# A nanobody against a Vibrio monooxygenase

An arginine projects from a helix of the target, a Vibrio antibiotic biosynthesis monooxygenase, toward a nanobody of 123 residues. The binding site runs along that helix and across to a neighboring strand and loop. Every structure and binding outcome here is computed, not measured.

Target: MDTVTLTGYIIVPSKQLAQVRAAMVRHIQLTRQESGCLSFTISQDQANPQKFYVNESFVDKAAFEFHQSRVKRSYWGRVSQDVERHYKINGLDGDKSNNKDR

Starting nanobody: QVQLVESGGGLAKPGGSLRLSCVATGTISSIFLYGWYRQAPGKDRELVAEILSSGRTYYADSVKGRFTISRDDAKNAVYLQMSDLKSEDTAVYYCNIDEYLVREGTLKQRSYWGQGTRVTVSS

Structure prediction before any mutation:
């Protein structure tokens, strides 16, 4: 129905690469344990060690928002503050979209 | 632009009650959570309670059963009902609102914070 999907990539600053990579392991585990998480992957680019592809899927908007709230409170959230995020998201901008009533 | 204004802090005795309020002014596109944080002297700021747009809530263990968060979306307001206050609840309390914007599929997020309201619990 209103599945939320997020795809894209992140760029991790080289000075923080080891710490951010280490934090990814637990971040993935915790995300996959969320009851509303349908899929969650992070994979490092083979050519650029600072680039990681991200693919996420959540059952609905509430599940995605729960995930964002948990991330805000998590160790991952703290250590990944300087990561560049380049995301496309689908299924989130329903009634709040500025073009809804046109 | 967007400003968050807290109120309702003050002096209370142990076992007493206070109700904190926070109202946002300005335009906020899509709120996904409201939160209350606190910072006691010499300590780090910590989350007290939050309420998501879905209505789901989270409370710190130290306040469960004593504090209740609620919201009024028509006013862009969030409240914290504080009961059975203890000296350990003494802190400056800050409200927080997170929003997200989606433009051409791209997600942007913003956080807004109030200036804080002091709560003092002493006998």
């Amino acid at each position: 129905m209103d599945t939320v999907t997020l795809t894209g990539y992140i760029i991790v600053p080289s000075k923080q690469l080891a710490q951010v990579r280490a934090a990814m392991v637990r971040h993935i585990q915790l995300t996959r344990q969320e009851s509303g998480c349908l899929s969650f992957t992070i994979s490092q680019d083979q050519a650029n060690p600072q680039k990681f592809y991200v693919n996420e899927s959540f059952v609905d908007k509430a599940a995605f928002e729960f995930h964002q709230s948990r991330v805000k409170r998590s160790y991952w959230g703290r250590v990944s503050q300087d990561v560049e995020r380049h995301y496309k998201i689908n299924g989130l901008d329903g009634d709040k979209s500025n073009n809804k009533d046109r | 632009q967007v400003q968050l204004v807290e109120s309702g802090g003050g002096l209370a005795k142990p076992g007493g009650s206070l109700r904190l309020s926070c109202v946002a002014t300005g335009t906020i596109s899509s709120i996904f959570l409201y939160g209350w944080y606190r910072q006691a002297p010499g300590k780090d700021r910590e989350l007290v309670a939050e309420i998501l747009s879905s209505g789901r809530t989270y409370y710190a263990d130290s306040v469960k059963g004593r504090f209740t968060i609620s919201r009024d979306d028509a006013k862009n307001a969030v409240y914290l009902q504080m009961s059975d206050l203890k000296s350990e609840d003494t802190a400056v309390y800050y409200c927080n609102i997170d929003e997200y914007l989606v433009r051409e599929g791209t997600l942007k997020q913003r956080s807004y914070w109030g200036q804080g309201t002091r709560v003092t619990v002493s006998s």

The arginine is target R73. Numbering is sequential along each chain, rather than by an antibody scheme. Every edit is to the binder, and each variant is compared with the baseline, the best design so far.

## The helix and the adjoining loop

Binder Y100, in CDR3, rests against target E65 and L92. Does Y100R sacrifice predicted binding strength? Yes, it does. The arginine keeps both neighbors and forms a salt bridge with E65, while binder Y37 reaches target K72. However, the new positive charge lies near target K61, and that repulsion may outweigh the gains.

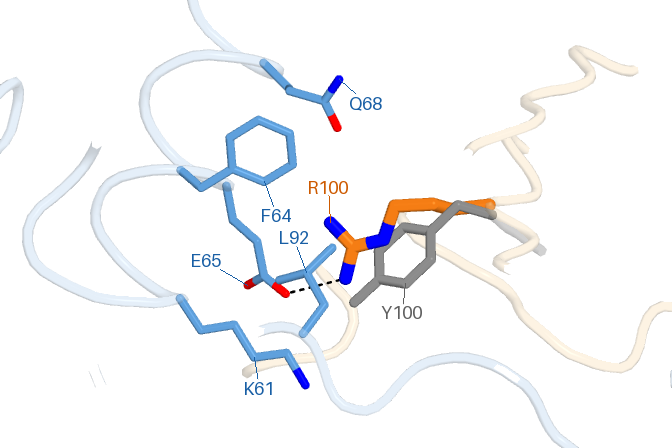
Y100R near target K61, E65 and L92, with the old side chain gray, the new one orange and target residues blue. In every panel, a dashed line is a polar contact in that particular model; the description keeps to bonds found in a majority of the models.

Binder S54, in CDR2, touches target A62. Does S54G make the modelled binder less sticky? No, it becomes stickier, and this variant is the new baseline. The glycine only grazes target E65, so contacts do not explain the gain. Its backbone freedom may help the loop settle.

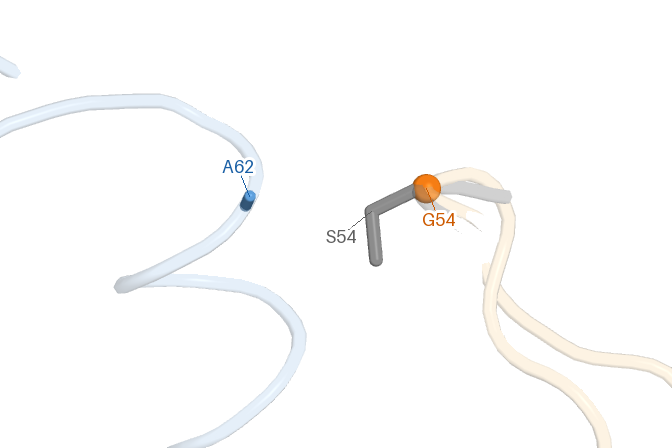
S54G beside target A62.

Binder R103, in CDR3, just brushes target N98. Does R103M help or hurt predicted binding? It hurts. The methionine finds no lasting partner. So faint a lost contact explains little, though an exposed position may suit a charged side chain better.

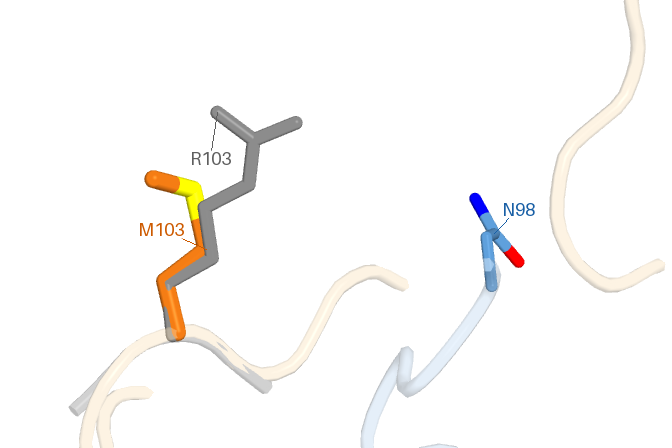
R103M beside target N98.

Binder V102, in CDR3, lies against target I89 and G94. Does V102I cost predicted strength? Yes. Isoleucine keeps I89 but trades G94 for target L92, suggesting that the extra carbon alters an already good fit.

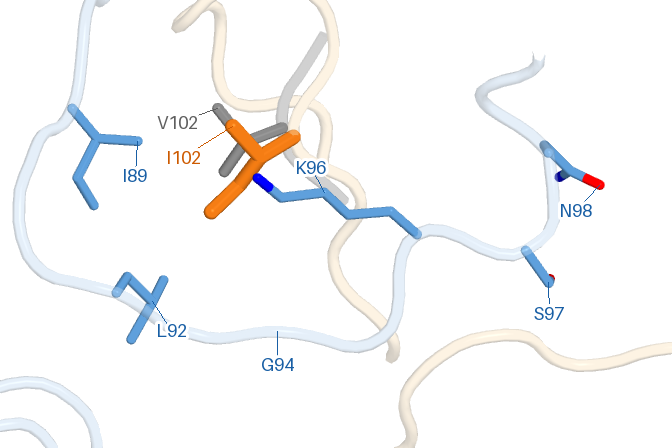
V102I among target I89, L92 and G94.

## CDR2 and the strand edge

Binder L52, in CDR2, meets target E65 and S69, while binder E104, in CDR3, grazes target K88. With L52Y and E104K together, is the modelled binder less sticky? Yes, it is. The tyrosine contacts target A62, E65 and F66, and the lysine reaches target D101. The binder shifts: its I31, L33 and S53 gain contacts, but its F32, R56 and Y58 lose theirs with target E65, F66 and R73, respectively. The ring's bulk may force the shift, though neither edit can be singled out.

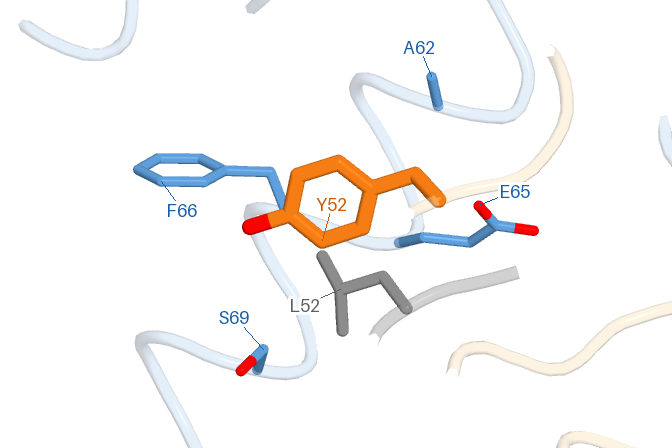
L52Y among target A62, E65, F66 and S69.

Binder G105, in CDR3, forms a backbone hydrogen bond with target I89 on the strand. Does G105M help or hurt the prediction? It hurts badly. The bond survives and the methionine touches target K88 and N90, but the binder moves and its L107 loses a backbone bond to target Y87. This pairing probably depends on glycine's small size or flexibility.

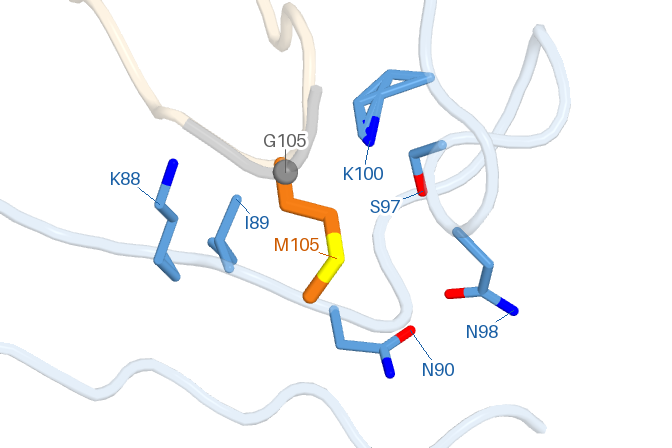
G105M beside target K88, I89 and N90.

Binder Y58, in CDR2, leans on target R73. Binder L107, in CDR3, bonds to the backbone of target Y87 and nestles against Y87 and I89. Do Y58S and L107N together sacrifice predicted strength? Yes, a great deal, and no reliable bound arrangement emerges. Putting a polar amide into a hydrophobic patch is a plausible cause, but the two edits are not separated.

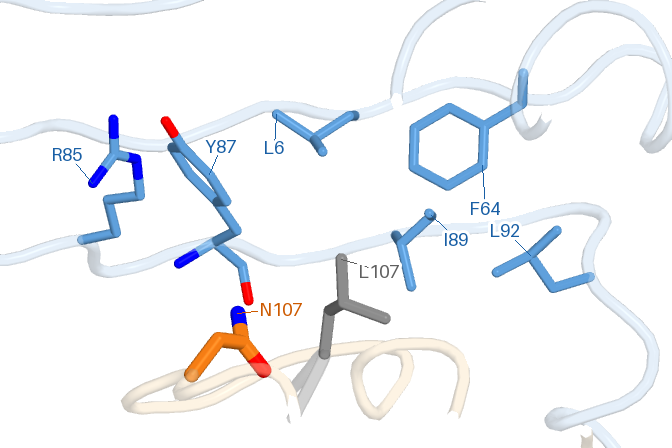
L107N overlaid on the baseline's pose, near target F64, Y87 and I89.

Binder R56, in CDR2, lies against target F66. Does R56I leave the modelled binder less sticky? Yes. The shorter isoleucine keeps no consistent target contact. Losing F66 with nothing in exchange may account for the decline.

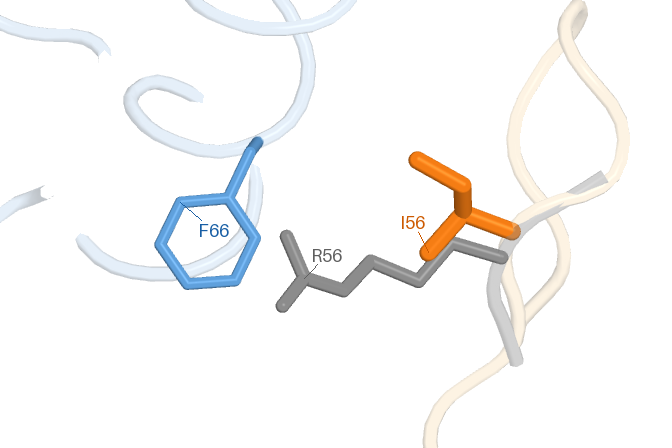
R56I beside target F66.

Binder Y58 still rests on target R73. Does Y58K help or hurt predicted binding? Neither, so the baseline stands. Lysine keeps the contact despite the like charges. Binder S53 gains a backbone hydrogen bond to target E65, while binder L52 loses target S69. The aromatic ring appears dispensable.

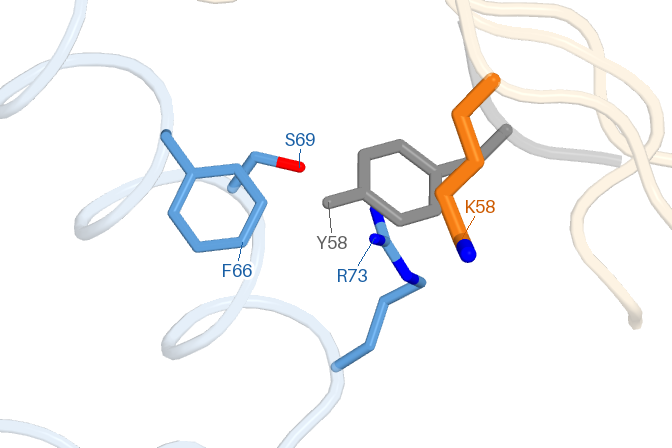
Y58K near target F66, S69 and R73.

## Around target Q68 and K88

Binder Q109, in CDR3, only skims target Q68. Does Q109F give up predicted strength? No, strength improves, and the edit joins the baseline. The ring settles against target F64 and Q68, probably covering nonpolar surface that glutamine left unused. Binder L33 also reaches target S69, and binder Y100 hydrogen-bonds to target E65.

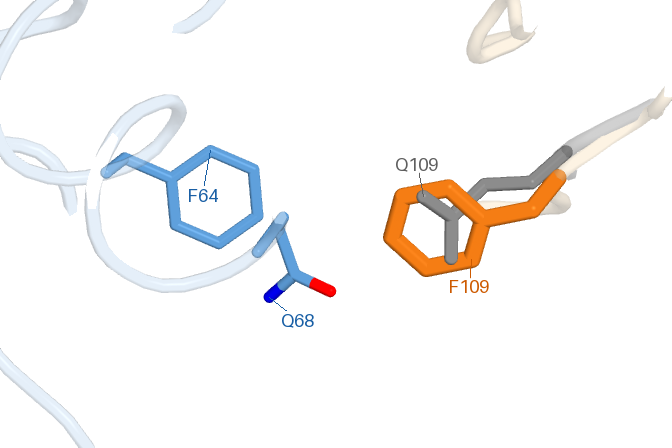
Q109F beside target F64 and Q68.

Binder F32, in CDR1, sits against target E65 and Q68. Is the modelled binder less sticky with F32Y? No, it is about equally sticky, and the baseline is unchanged. The ring keeps both partners, and the hydroxyl seems to add nothing.

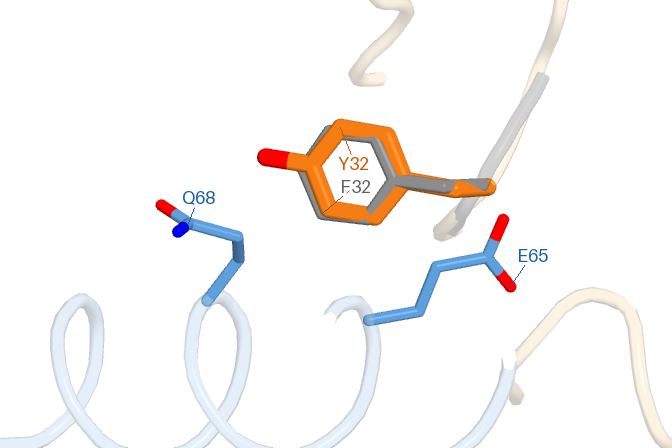
F32Y beside target E65 and Q68.

Binder F109 now contacts target F64 and Q68. Does F109Y help or hurt the prediction? It hurts greatly. Tyrosine hydrogen-bonds to Q68 but gives up the ring's close fit against both residues. Binder L33 loses target S69, and binder L107 loses its side-chain contact with target Y87. Accommodating the hydroxyl probably pulls the ring out of place.

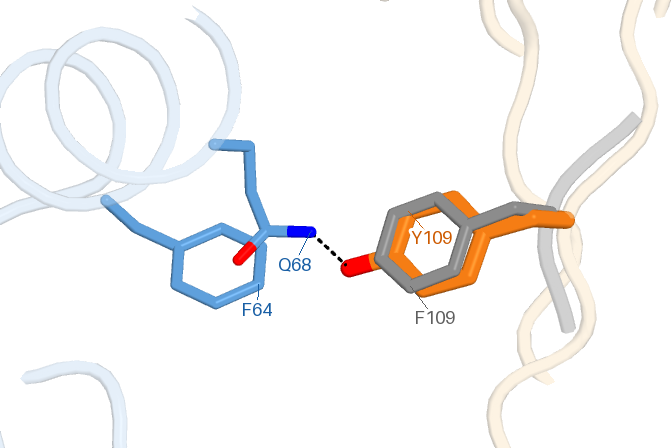
F109Y beside target F64 and Q68.

Binder T106, in CDR3, hydrogen-bonds to target K88. Does T106A sacrifice predicted strength? Yes. Alanine only brushes target Y87 and K88. The lost hydrogen bond is a likely reason, and threonine's preference for an extended backbone may also matter.

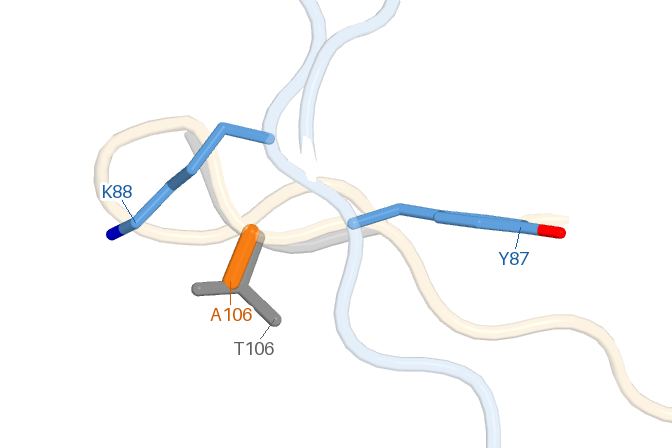
T106A beside target Y87 and K88.

## Around target S69 and R73

In the current baseline, binder L52 touches target F66 and S69. Does L52D make the modelled binder less sticky? No, it becomes stickier, and the edit is carried forward. Aspartate takes over the hydrogen bond to S69 from binder E50, which draws closer to target R73. Binder F32 and L33 gain contacts with target S69 and K72, respectively, though binder Y100 loses a hydrogen bond to target K61. A small acid seems well matched to this polar, positively charged stretch.

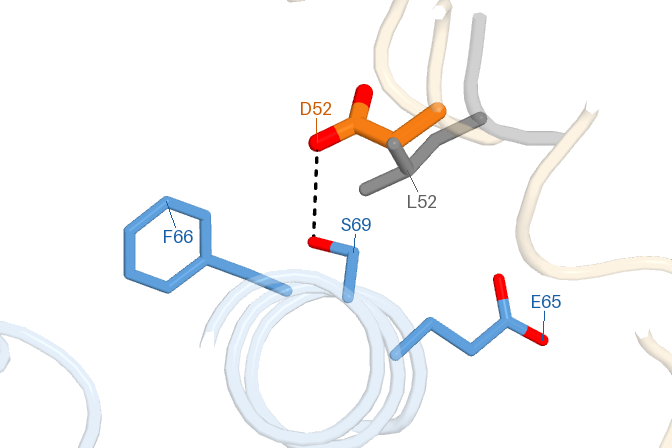
L52D near target E65, F66 and S69.

Binder Y58 remains against target R73. Does Y58E help or hurt predicted binding? Neither, and tyrosine stays. The glutamate makes only glancing contact with R73, and binder L33 loses target S69. Opposite charge apparently offers little without the geometry for a salt bridge.

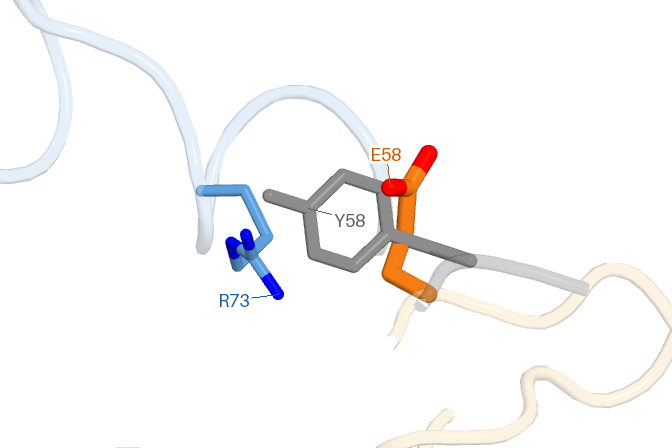
Y58E beside target R73.

Binder E50, in CDR2, lies against target R73 and forms a salt bridge with it, alongside binder Y58. Do E50D and Y58V together sacrifice predicted strength? No, strength improves, and both enter the baseline. D50 keeps the bridge, V58 keeps its contact, and binder D52 now bridges to R73 too, although binder L33 loses target S69. The shorter side chains may let the arginine settle between the acids, but neither edit can be credited alone.

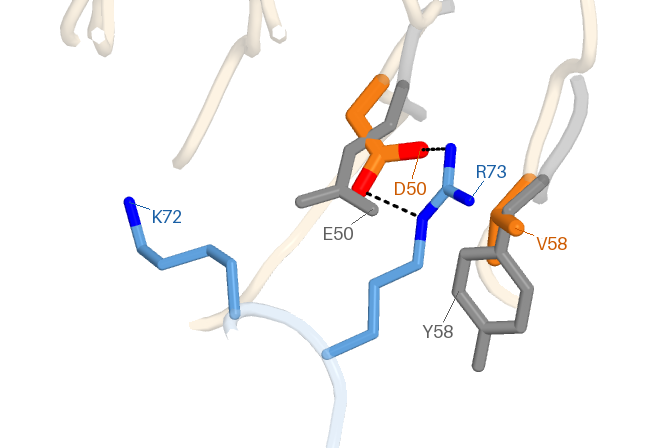
E50D and Y58V near target K72 and R73.

Binder R56 still touches target F66. With R56V, is the modelled binder less sticky? No, it is about as sticky, so arginine is retained. Valine loses F66 but gains a backbone hydrogen bond to target R73. That may supply the compensation isoleucine lacked, although the baseline has also changed since then.

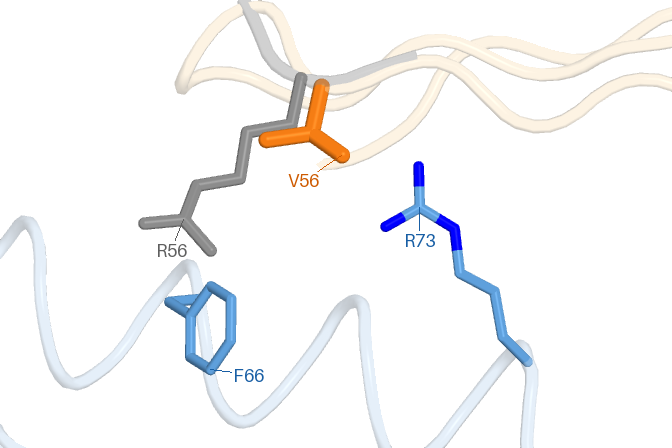
R56V near target F66 and R73.

## The whole interface

The best design carries E50D, L52D, S54G, Y58V and Q109F. It is predicted to bind far better than the starting nanobody, with a confidently modelled interface.

Final nanobody: QVQLVESGGGLAKPGGSLRLSCVATGTISSIFLYGWYRQAPGKDRELVADIDSGGRTVYADSVKGRFTISRDDAKNAVYLQMSDLKSEDTAVYYCNIDEYLVREGTLKFRSYWGQGTRVTVSS

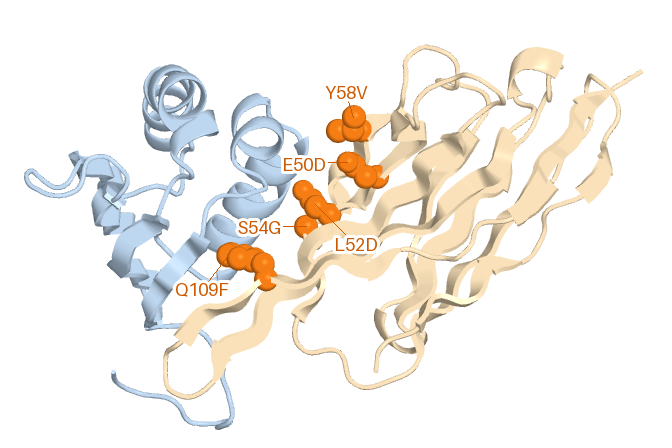
The final complex, with the target pale blue, the binder pale orange and side chains that differ from the start as orange spheres.

Along the helix, the predictions favor acids facing the target's positive charges: binder D50 and D52 at target R73, and binder D98, supported by N96, at target K72. Aromatic rings at binder 32 and 100 cover target E65. Glycine is preferred to serine at binder 54, while binder 58 tolerates varied chemistry.

At the strand, they favor backbone pairing from binder G105 and L107 to target I89 and Y87, with binder T106 hydrogen-bonding to target K88. Nonpolar side chains at binder V102, L107 and F109 cover the patch formed by target F64, Y87, I89 and L92.

Above all, the predictions argue against bulk at binder 105 and a hydroxyl on the ring at 109. They also disfavor arginine at binder 100 near target K61, isoleucine at binder 56 or 102, methionine at 103 and alanine at 106. A polar residue at binder 107 is suspect, though it appears only in a paired edit.